User: How can a small helical protein hold a surface where oily residues sit right beside charged ones? The target is an extracellular solute-binding protein, family 3, from Shewanella, and the sequence may be only one domain of it.
Target sequence: MQAVKIGLVLILFSWPTFAVQTQTICQAPLHVAYNDWPPYSWSDEVGEPLGLDVDLLKAFARRVGCVLEFDKMPARRSHQLMHLGKVDIMMGASKTAEREEYAHFSVPYRLEQVGLFSIDNGGVVSLGSWQQVLDSSLKLLVPQAGWYGEAYESSKRSLAMHNQLVESPDLLKSVQMLSRGRAELAIGDALSLPFIASQHEKVHLFRHPLRLTESDIHLMFSRATFDEARVRAFNDAIRGAAEDGEIASLLLKWEQISLSRIEGVSQKSRGSDEPIWILAD
The starting binder is a 64-residue minibinder.
Starting design: MTFEEFFREGKRLEDEGDTAALAELADAHFMFYLRYAVLRNRRRRAKAAGVDGDDNDLDSWLRA

Here is the predicted structure of the unmutated complex.
């Protein structure tokens, strides 16, 4: 079989550098734990993972050259397994000091935003401040046990005194009450609330310009299975996807899906092709 | 920092080829960098299609 000549080995000198980098990054499929959080992540009817975070992570892993295996499980179990090195990646994570003890965090790859919404019936008056919400006398649905920023917390007592607060157990109930006219406004996650509205109640929401909370969202990588080189490779993939517009395209895709009346039907936009998230200035 | 301030600094760093400093700026202001990248790509497509404009002028990027 072939005589490997010293000259061919010298020609391949640059190849060992490339091969070492490839071999170090991914040797086996990476285990990704997720739970149901539509439209960020969930499972279709045949158990295949889908959602914005799934699409984003697949794009990053493709750029790195890694294969993913997605495993649905409760969040508490995911964190325990990551601590043990049995889960490699979690998506959609807020960075905390406790989590940094067992995980590396990526650079940011998206925001989590909370928005103010009403049913879009063509006559909606934009609300840009909590004083305007107070002055409107409109009722506001707030999912219980949430934190929606210091400005909301400062307004909360005044809203309650005006009989403007309506608590709901979750986003689905908020949408149901909104669609049934039990309130005119709802706060919630800027993708989940419109998505639930279009999928479950077949209504289109208008997002008001009022600023609520936003925070950076990261990947979590197990400290037991990720070295610094692998973390850097995913950070480079995230930065590359940001630079060439792939992240923005996926954000726009899922924002448009979340604002549509019916999943998979022709999109309805509010007259702009730009994702709402890029107007946050 | 405003987006206009981000644009000026990001464009300066990009034109100078300071990719490390641009990456640090982008990481610190992730949403501004996403908007910057969208507008840059839009402007590049418009320029390739023959649309006039000044690549150093934010208004040219916004109109693209």
């Amino acid at each position: 079989m072939q005589a490997v000549k010293i000259g061919l080995v010298l020609i391949l000198f640059s190849w060992p550098t490339f091969a070492v980098q490839t071999q170090t990054i991914c040797q086996a499929p990476l285990h990704v734990a997720y739970n149901d959080w539509p439209p960020y992540s969930w499972s279709d009817e045949v158990g295949e993972p889908l959602g914005l975070d799934v699409d984003l992570l697949k794009a990053f892993a493709r750029r790195v050259g890694c294969v993913l295996e997605f495993d649905k499980m409760p969040a508490r179990r995911s964190h325990q397994l990551m601590h043990l090195g049995k889960v490699d990646i979690m998506m959609g994570a807020s960075k905390t000091a406790e989590r940094e003890e067992y995980a590396h965090f990526s650079v940011p790859y998206r925001l989590e935003q909370v928005g103010l919404f009403s049913i879009d019936n063509g006559g909606v008056v934009s609300l840009g401040s909590w004083q305007q919400v107070l002055d409107s006398s409109l009722k506001l649905l707030v999912p219980q046990a949430g934190w929606y920023g210091e400005a909301y917390e400062s307004s909360k007592r005044s809203l309650a005194m005006h009989n403007q607060l309506v608590e709901s157990p979750d986003l689905l109930k908020s949408v149901q009450m909104l669609s049934r006219g039990r309130a005119e406004l709802a706060i919630g996650d800027a993708l989940s609330l419109p998505f639930i509205a279009s999928q479950h109640e077949k209504v289109h929401l208008f997002r008001h310009p009022l600023r609520l909370t936003e925070s950076d969202i990261h990947l979590m990588f197990s400290r037991a299975t990720f070295d610094e080189a692998r973390v850097r490779a995913f950070n480079d993939a995230i930065r590359g996807a940001a630079e060439d517009g792939e992240i923005a395209s996926l954000l726009l895709k899922w924002e448009q899906i979340s604002l549509s009346r019916i999943e998979g039907v022709s999109q309805k936009s509010r007259g702009s092709d730009e994702p709402i998230w890029i107007l946050a200035d | 920092m405003t987006f206009e301030e981000f644009f000026r600094e990001g464009k300066r760093l990009e034109d100078e080829g300071d990719t490390a400093a641009l990456a640090e700026l982008a990481d610190a202001h992730f949403m501004f960098y996403l908007r910057y990248a969208v507008l840059r790509n839009r402007r590049r497509r418009a320029k390739a299609a023959g649309v006039d404009g000044d690549d150093n002028d934010l208004d040219s990027w916004l109109r693209a």

Model: The binder has to bury oily side chains and still give each nearby charge a suitable partner. On the target, Val107, Pro108, Leu111, Ala242, Ile247 and Ile278 offer greasy contact, while Arg239 is positive and Glu243 negative. The binder's helix 3 supplies most of the starting contacts, with Phe30, Met31 and Leu34 among its oily residues. On helix 2, the binder's Asp27 forms a salt bridge with the target's Arg239. Both the structures and the verdicts on binding are computed; nothing here has been measured.

User: The first round makes two replacements: alanine 23 to glutamate on helix 2, and leucine 62 to lysine on helix 4. Is the double variant a stronger binder than the reference, here the starting design, or a weaker one?

Model: A stronger one, by prediction, so both replacements carry forward. Alanine 23 only grazes the target's Arg239, whereas glutamate 23 lies against it and forms a salt bridge. That pairing of opposite charges is a likely reason for the gain. Position 62 has no steady target contact before or after. Elsewhere, the binder's Arg42 gains contact with the target's Glu274. The two replacements were not separated, so neither can claim the credit.

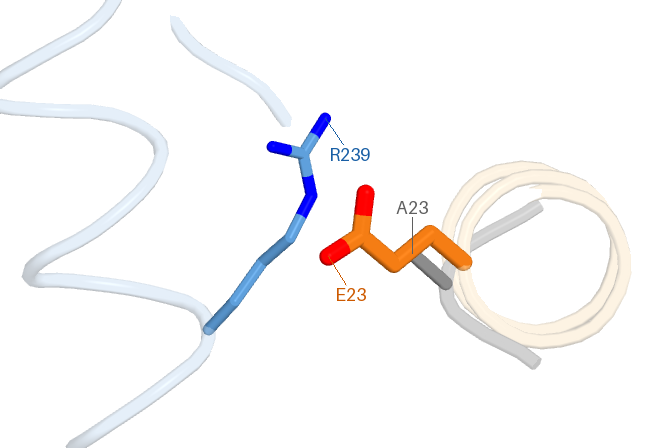
Alanine 23 to glutamate beside the target's Arg239, with the old side chain in gray, the new one in orange and the target residue in blue. These views use one predicted model apiece and draw its polar contacts as dashes; the text follows the consensus of the predictions, so the two can differ.

User: Next, on helix 3, arginine 40 to asparagine and asparagine 41 to lysine. Good or bad for binding?

Model: Bad, and by a large margin in the prediction; the reference stays as it was. Before the change, Arg40 lightly touches the target's Glu243, and the side chain of Asn41 hydrogen-bonds to that residue's backbone. Afterwards the model settles on no dependable pose, so there are no new contacts to interpret. Losing the Asn41 hydrogen bond may contribute, but the pair cannot be untangled.

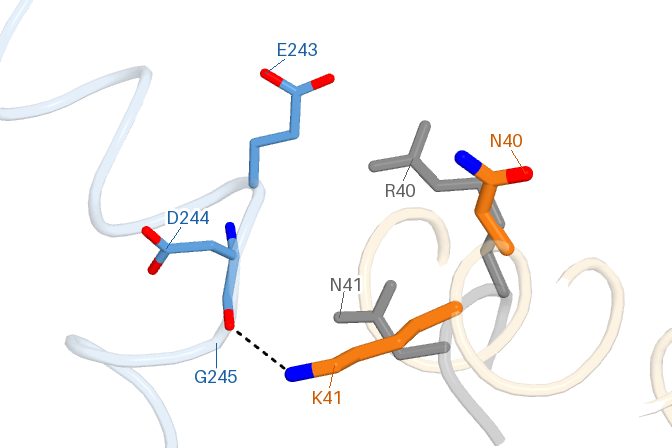
Arginine 40 to asparagine and asparagine 41 to lysine, near the target's Glu243, Asp244 and Gly245.

User: Two more on helix 3: alanine 37 to valine and arginine 42 to tyrosine. Do they help, hurt or make no difference?

Model: They are predicted to hurt, so neither is kept. Valine 37 still rests on the target's Glu243, as alanine did. Arginine 42 gives up a salt bridge with Glu274, and tyrosine 42 leans on Asp273 instead. Tyrosine has no positive charge to offer this acidic patch, which may explain part of the loss. The binder's Arg35 also leaves Ile278, and Asn41 loses its hydrogen bond to the backbone of Glu243.

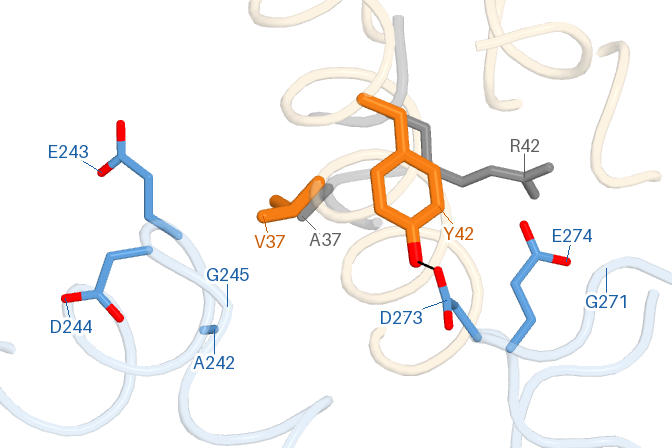
Alanine 37 to valine and arginine 42 to tyrosine, with the target's Ala242, Glu243, Asp273 and Glu274 among the residues drawn.

User: This round has three: glutamate 23 to isoleucine on helix 2, plus phenylalanine 30 to isoleucine and arginine 40 to glutamine on helix 3. Would this variant bind more weakly than the reference, or more strongly?

Model: Much more weakly, according to the prediction, and the reference is unchanged. In the reference, Glu23 bridges to the target's Arg239, Phe30 covers Pro108, Tyr109, Arg110 and Ala242, and Arg40 brushes Glu243. The variant yields no trustworthy pose. Isoleucine 23 cannot form the salt bridge, a plausible part of the damage, but the three effects remain mixed.

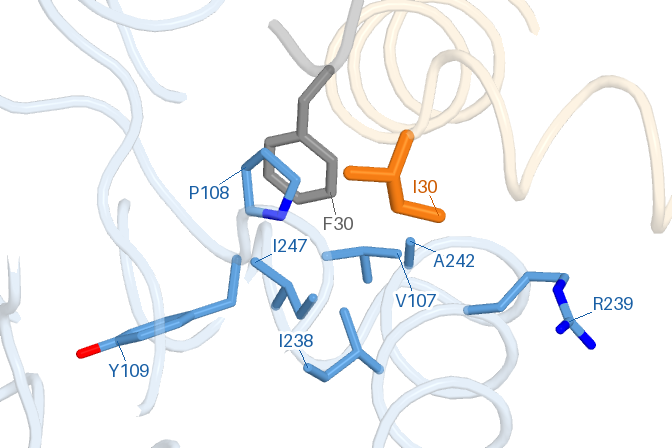
Phenylalanine 30 to isoleucine, with the target's Pro108, Tyr109, Ile238, Arg239 and Ala242 among the residues drawn.

User: Now methionine 31 to valine and leucine 34 to tyrosine on helix 3, with lysine 62 to arginine on helix 4. Does the binding go down?

Model: Yes, it is predicted to go down, and all three are dropped. Valine 31 keeps methionine's contacts with the target's Leu111 and Ile278. Tyrosine 34 keeps leucine's contacts with Ala242, Ile247 and Ile278, and adds Tyr109, including a hydrogen bond to its backbone. Position 62 still has no steady contact. Against those gains, the binder's Arg42 loses Glu274, and Glu23 now sits near the target's Asp236, a like charge. These losses may outweigh the additions, though the contacts do not settle it.

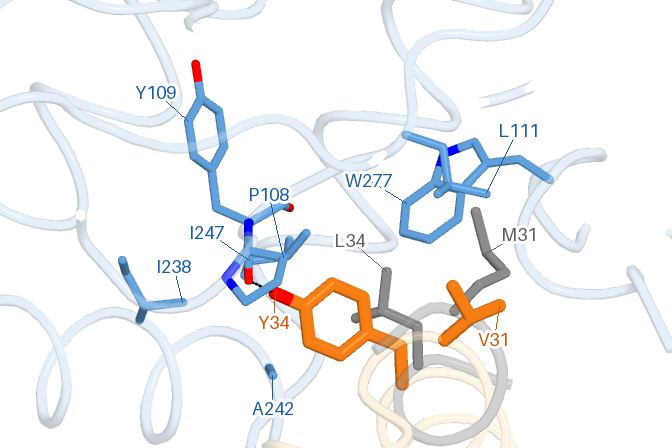
Methionine 31 to valine and leucine 34 to tyrosine, with the target's Tyr109, Leu111, Ala242 and Ile247 among the residues drawn.

User: A single replacement: methionine 31 to glycine, in the middle of helix 3. Is the variant the stronger binder or the weaker one?

Model: The stronger one, as modelled, and glycine 31 joins the reference. This is surprising, because methionine's contacts with the target's Leu111 and Ile278 disappear, and glycine merely grazes Pro108 and Asp216. But the whole pose shifts. Phe30 now reaches Val107, Ile238 and Arg239, while Glu23 loses its salt bridge with Arg239 and Asp27 leaves Val107. The smaller residue may let Phe30 settle more deeply, at the cost of that charge pair.

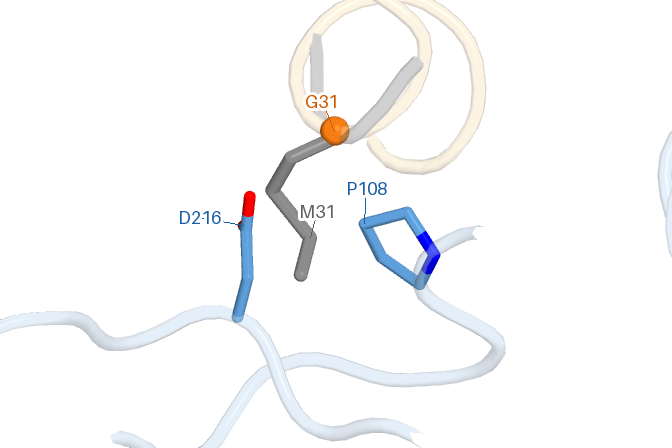
Methionine 31 to glycine near the target's Pro108 and Asp216, with the old binder laid onto the new pose.

User: Starting from that shifted pose, alanine 28 to glutamate on helix 2 and leucine 34 to glutamine on helix 3. Good or bad?

Model: Bad, with a large predicted loss, so neither is kept. Position 28 has no steady target contact with either residue. Leucine 34 touches Pro108, Tyr109, Arg110 and Ile247 on the target; glutamine 34 touches only Ile247 and Ile278. The pose moves again: Glu23 recovers its salt bridge with Arg239, but Phe30 loses Val107, Ile238 and Arg239. The reduced oily contact probably costs more than the salt bridge returns.

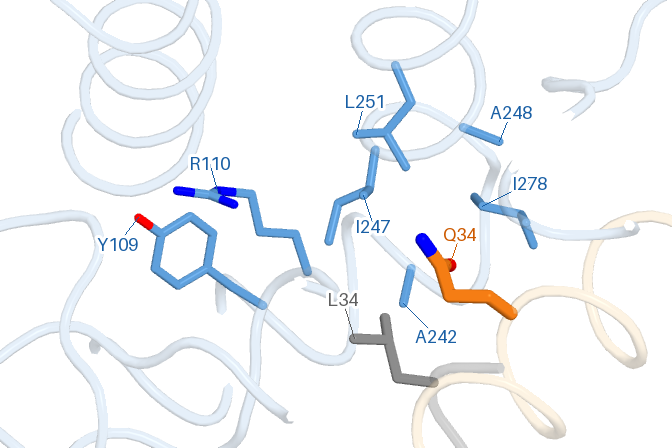
Leucine 34 to glutamine, with the target's Tyr109, Arg110, Ile247 and Ile278 among the residues drawn.

User: Arginine 42 to glutamine, alone, on helix 3. Help, hurt or neutral?

Model: It hurts, by prediction, and arginine 42 stays. In this pose the arginine makes only light contact with the target's Glu255, Trp277, Ile278 and Ala280. Glutamine touches Pro275 and Ile278, just as lightly. The contacts are slight either way, so the likelier reason is the loss of a positive charge near acidic residues.

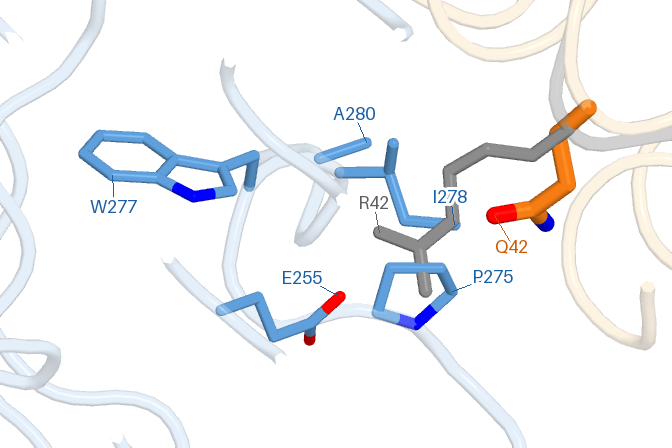
Arginine 42 to glutamine, near the target's Glu255, Pro275, Trp277, Ile278 and Ala280.

User: Three together: glutamate 9 to alanine on helix 1, alanine 28 to glutamate on helix 2, and glycine 31 to isoleucine on helix 3. Weaker than the reference, or stronger?

Model: Weaker, most likely, so glycine 31 and the other two originals remain. Positions 9 and 28 have no steady target contact before or after. Isoleucine 31 rests on the target's Leu111 and Ile278, and the pose shifts. Glu23 regains its salt bridge with Arg239 and Asp27 regains Val107, yet Phe30 gives up Val107, Ile238 and Arg239. As before, losing Phe30's oily contacts is a reasonable suspect.

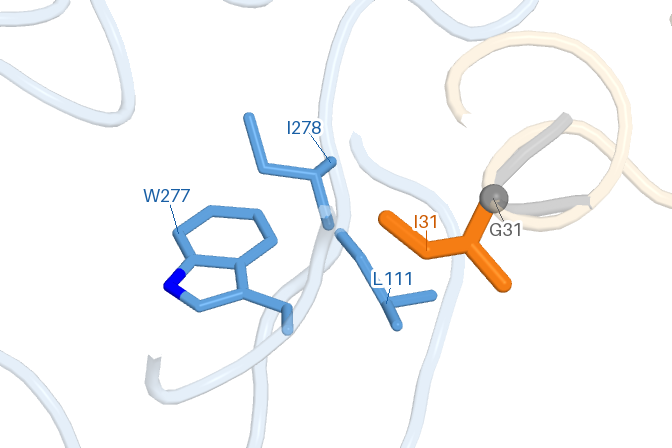
Glycine 31 to isoleucine near the target's Leu111, Trp277 and Ile278, with the old binder laid onto the new pose.

User: Alanine 28 to glutamate and glycine 31 to isoleucine appear again, now with phenylalanine 30 to methionine beside them on helix 3, and glutamate 9 left alone. Does the binding go down this time?

Model: No, it is predicted to go up, and all three replacements enter the reference. Methionine 30 touches the same target residues as phenylalanine did: Val107, Pro108, Ile238 and Arg239. Isoleucine 31 rests on Pro108, Arg110 and Leu111, and Glu23 regains its salt bridge with Arg239. Leu34 loses Tyr109 and Arg110, while Glu28 still has no steady contact. Here the oily contacts at position 30 and the salt bridge coexist, which may be why this set does better. The credit belongs to the combination.

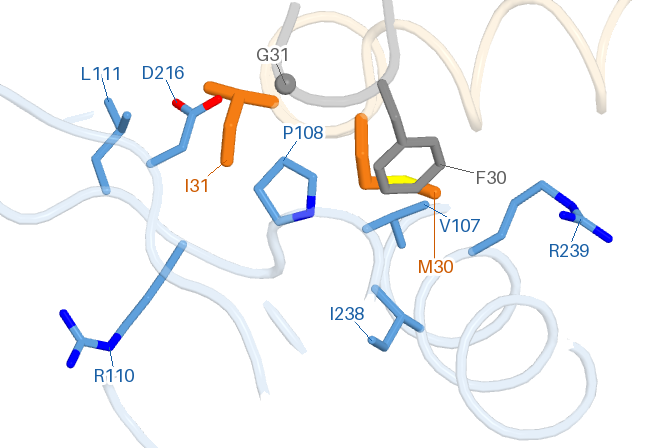
Phenylalanine 30 to methionine and glycine 31 to isoleucine, with the target's Val107, Pro108, Leu111, Ile238 and Arg239 among the residues drawn.

User: Isoleucine 31 to leucine, alone. Stronger or weaker?

Model: Neither; the two are predicted to bind about equally, and isoleucine stays. Leucine 31 keeps Pro108, Arg110 and Leu111 on the target and adds Tyr109 and Asp216. The binder's Ala37 gains Glu243, while Tyr33 loses Ala242. The two side chains are similar in size and oiliness, which fits a level result.

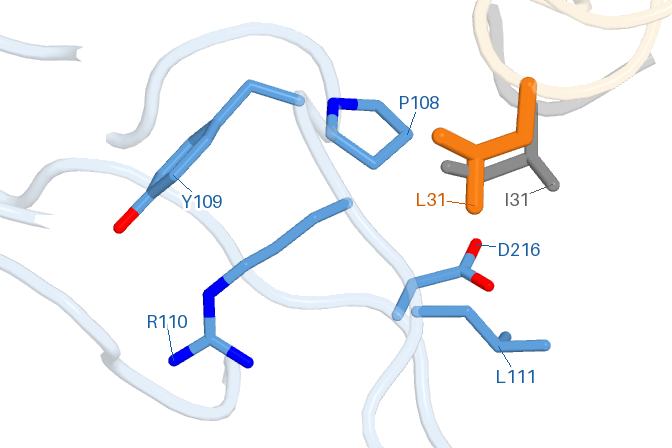
Isoleucine 31 to leucine, near the target's Pro108, Tyr109, Arg110, Leu111 and Asp216.

User: Leucine 34 to glutamine returns, this time alone. Good or bad?

Model: Neither good nor bad in the prediction, and leucine remains in the reference. Leucine touches the target's Ala242, Ile247 and Ile278. Glutamine keeps only Ile247, but its side chain hydrogen-bonds to the backbone of Tyr109, a contact absent when this replacement was paired with glutamate 28. That bond may offset the lost oily contact.

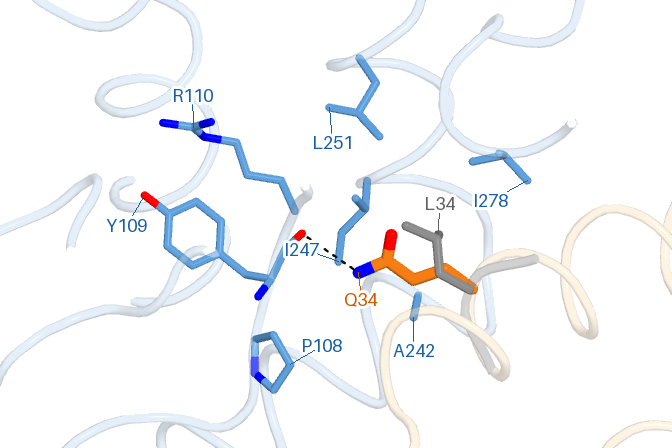
Leucine 34 to glutamine, with the target's Tyr109, Ala242, Ile247 and Ile278 among the residues drawn.

User: Aspartate 27 to serine on helix 2, alone. How does it rate?

Model: It hurts, according to the model, so aspartate stays. Aspartate 27 forms a salt bridge with the target's Arg239, despite sitting near the like-charged Asp236. Serine manages a hydrogen bond to Arg239 but has no charge to pair with it, a likely reason for the loss. Arg35 also loses its contact with Ile278.

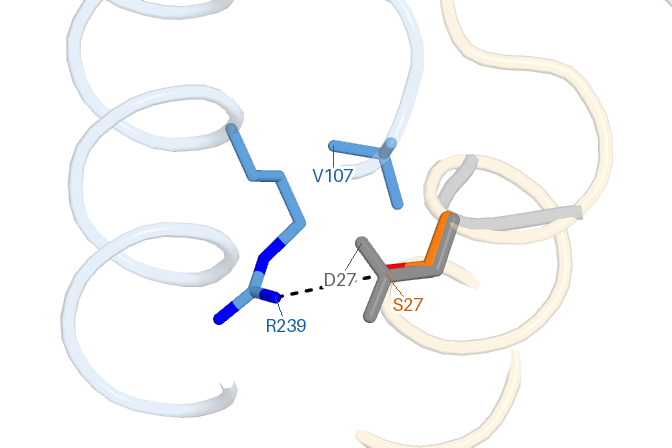
Aspartate 27 to serine, near the target's Val107 and Arg239.

User: Arginine 35 to tyrosine and alanine 37 to leucine on helix 3, with lysine 62 to methionine on helix 4. Weaker or stronger?

Model: Far weaker, by prediction, and none is kept. In the reference, Arg35 bridges to the target's Glu214 and lies against Ile278, Ala37 lightly touches Ala242 and Glu243, and Lys62 now bridges to Asp281. The variant gives no reliable pose. It removes two positive charges that had acidic partners, a plausible cause, but leucine 37 cannot be cleared.

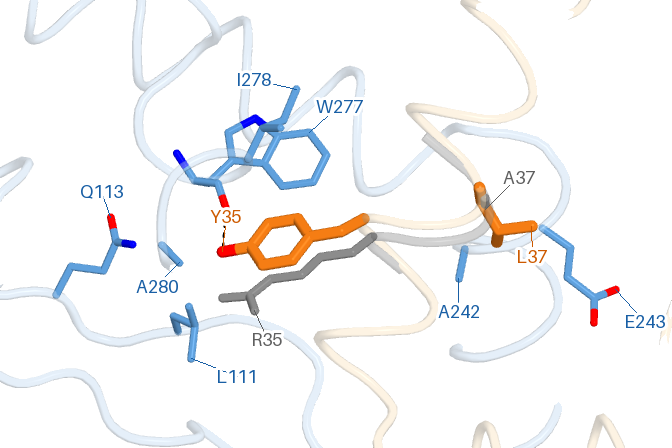
Arginine 35 to tyrosine and alanine 37 to leucine, with the target's Ala242, Glu243, Trp277 and Ile278 among the residues drawn.

User: Leucine 34 to phenylalanine and arginine 40 to methionine, both on helix 3. Does the binding go down?

Model: Yes, far down in the prediction, and the reference stands. Phenylalanine 34 actually keeps leucine's contacts and adds Tyr109 and Ile238, while position 40 grazes Glu243 either way. Asp27 loses Arg239, and Arg35 loses Ile278. Losing the contact between opposite charges may matter, but the contacts do not fully explain so large a drop.

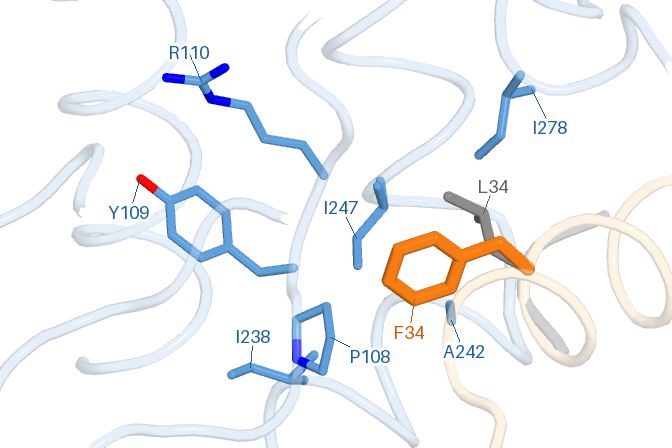
Leucine 34 to phenylalanine, with the target's Tyr109, Ile238, Ala242, Ile247 and Ile278 among the residues drawn.

User: Which design is the overall best, then?

Model: The one from the round that brought in glutamate 28, methionine 30 and isoleucine 31, which also carries glutamate 23 and lysine 62. It is predicted to bind far better than the starting design, with a confident modelled interface.
Final design: MTFEEFFREGKRLEDEGDTAALEELADEHMIFYLRYAVLRNRRRRAKAAGVDGDDNDLDSWKRA

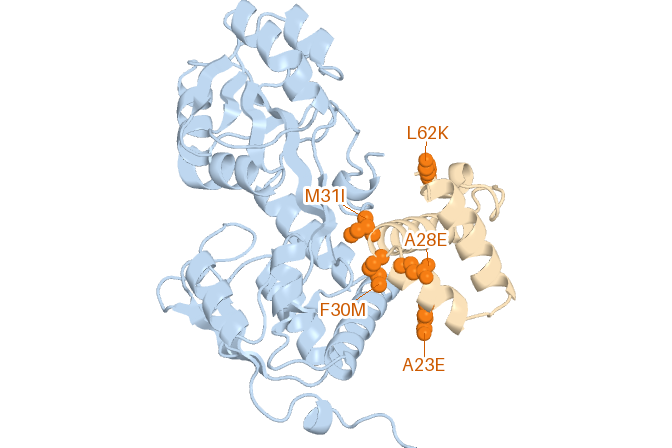
The whole final complex, with the target in pale blue, the binder in pale orange and the side chains that differ from the start as orange spheres.

User: What does this target want from a binder?

Model: The predictions favor acidic side chains on helix 2 facing the target's Arg239. Aspartate 27 has the clearest support, since serine alone weakens the modelled binding; glutamate 23 fits the same logic but was only tested in company.

On helix 3, they favor oily residues at 30 and 31, chosen as a pair. Methionine 30 with isoleucine 31 works, and leucine 31 does equally well there. Glycine 31 helped beside phenylalanine 30, so filling position 31 is not always a gain. At 34, leucine is a sound choice and glutamine is tolerated in the final setting, while tyrosine and phenylalanine appeared only in losing combinations.

Positive charge suits the side facing the target's acidic residues. Arginine 42 is supported by a single replacement. Arginine 35, arginine 40 and lysine 62 are sensible to keep, though their replacements were never tested alone. Alanine 37 is also best left small, with the same doubt.

What to avoid is trading away a charge that has a partner, or judging a replacement by its new contacts alone: here, a shift in pose often changes what its neighbors can reach.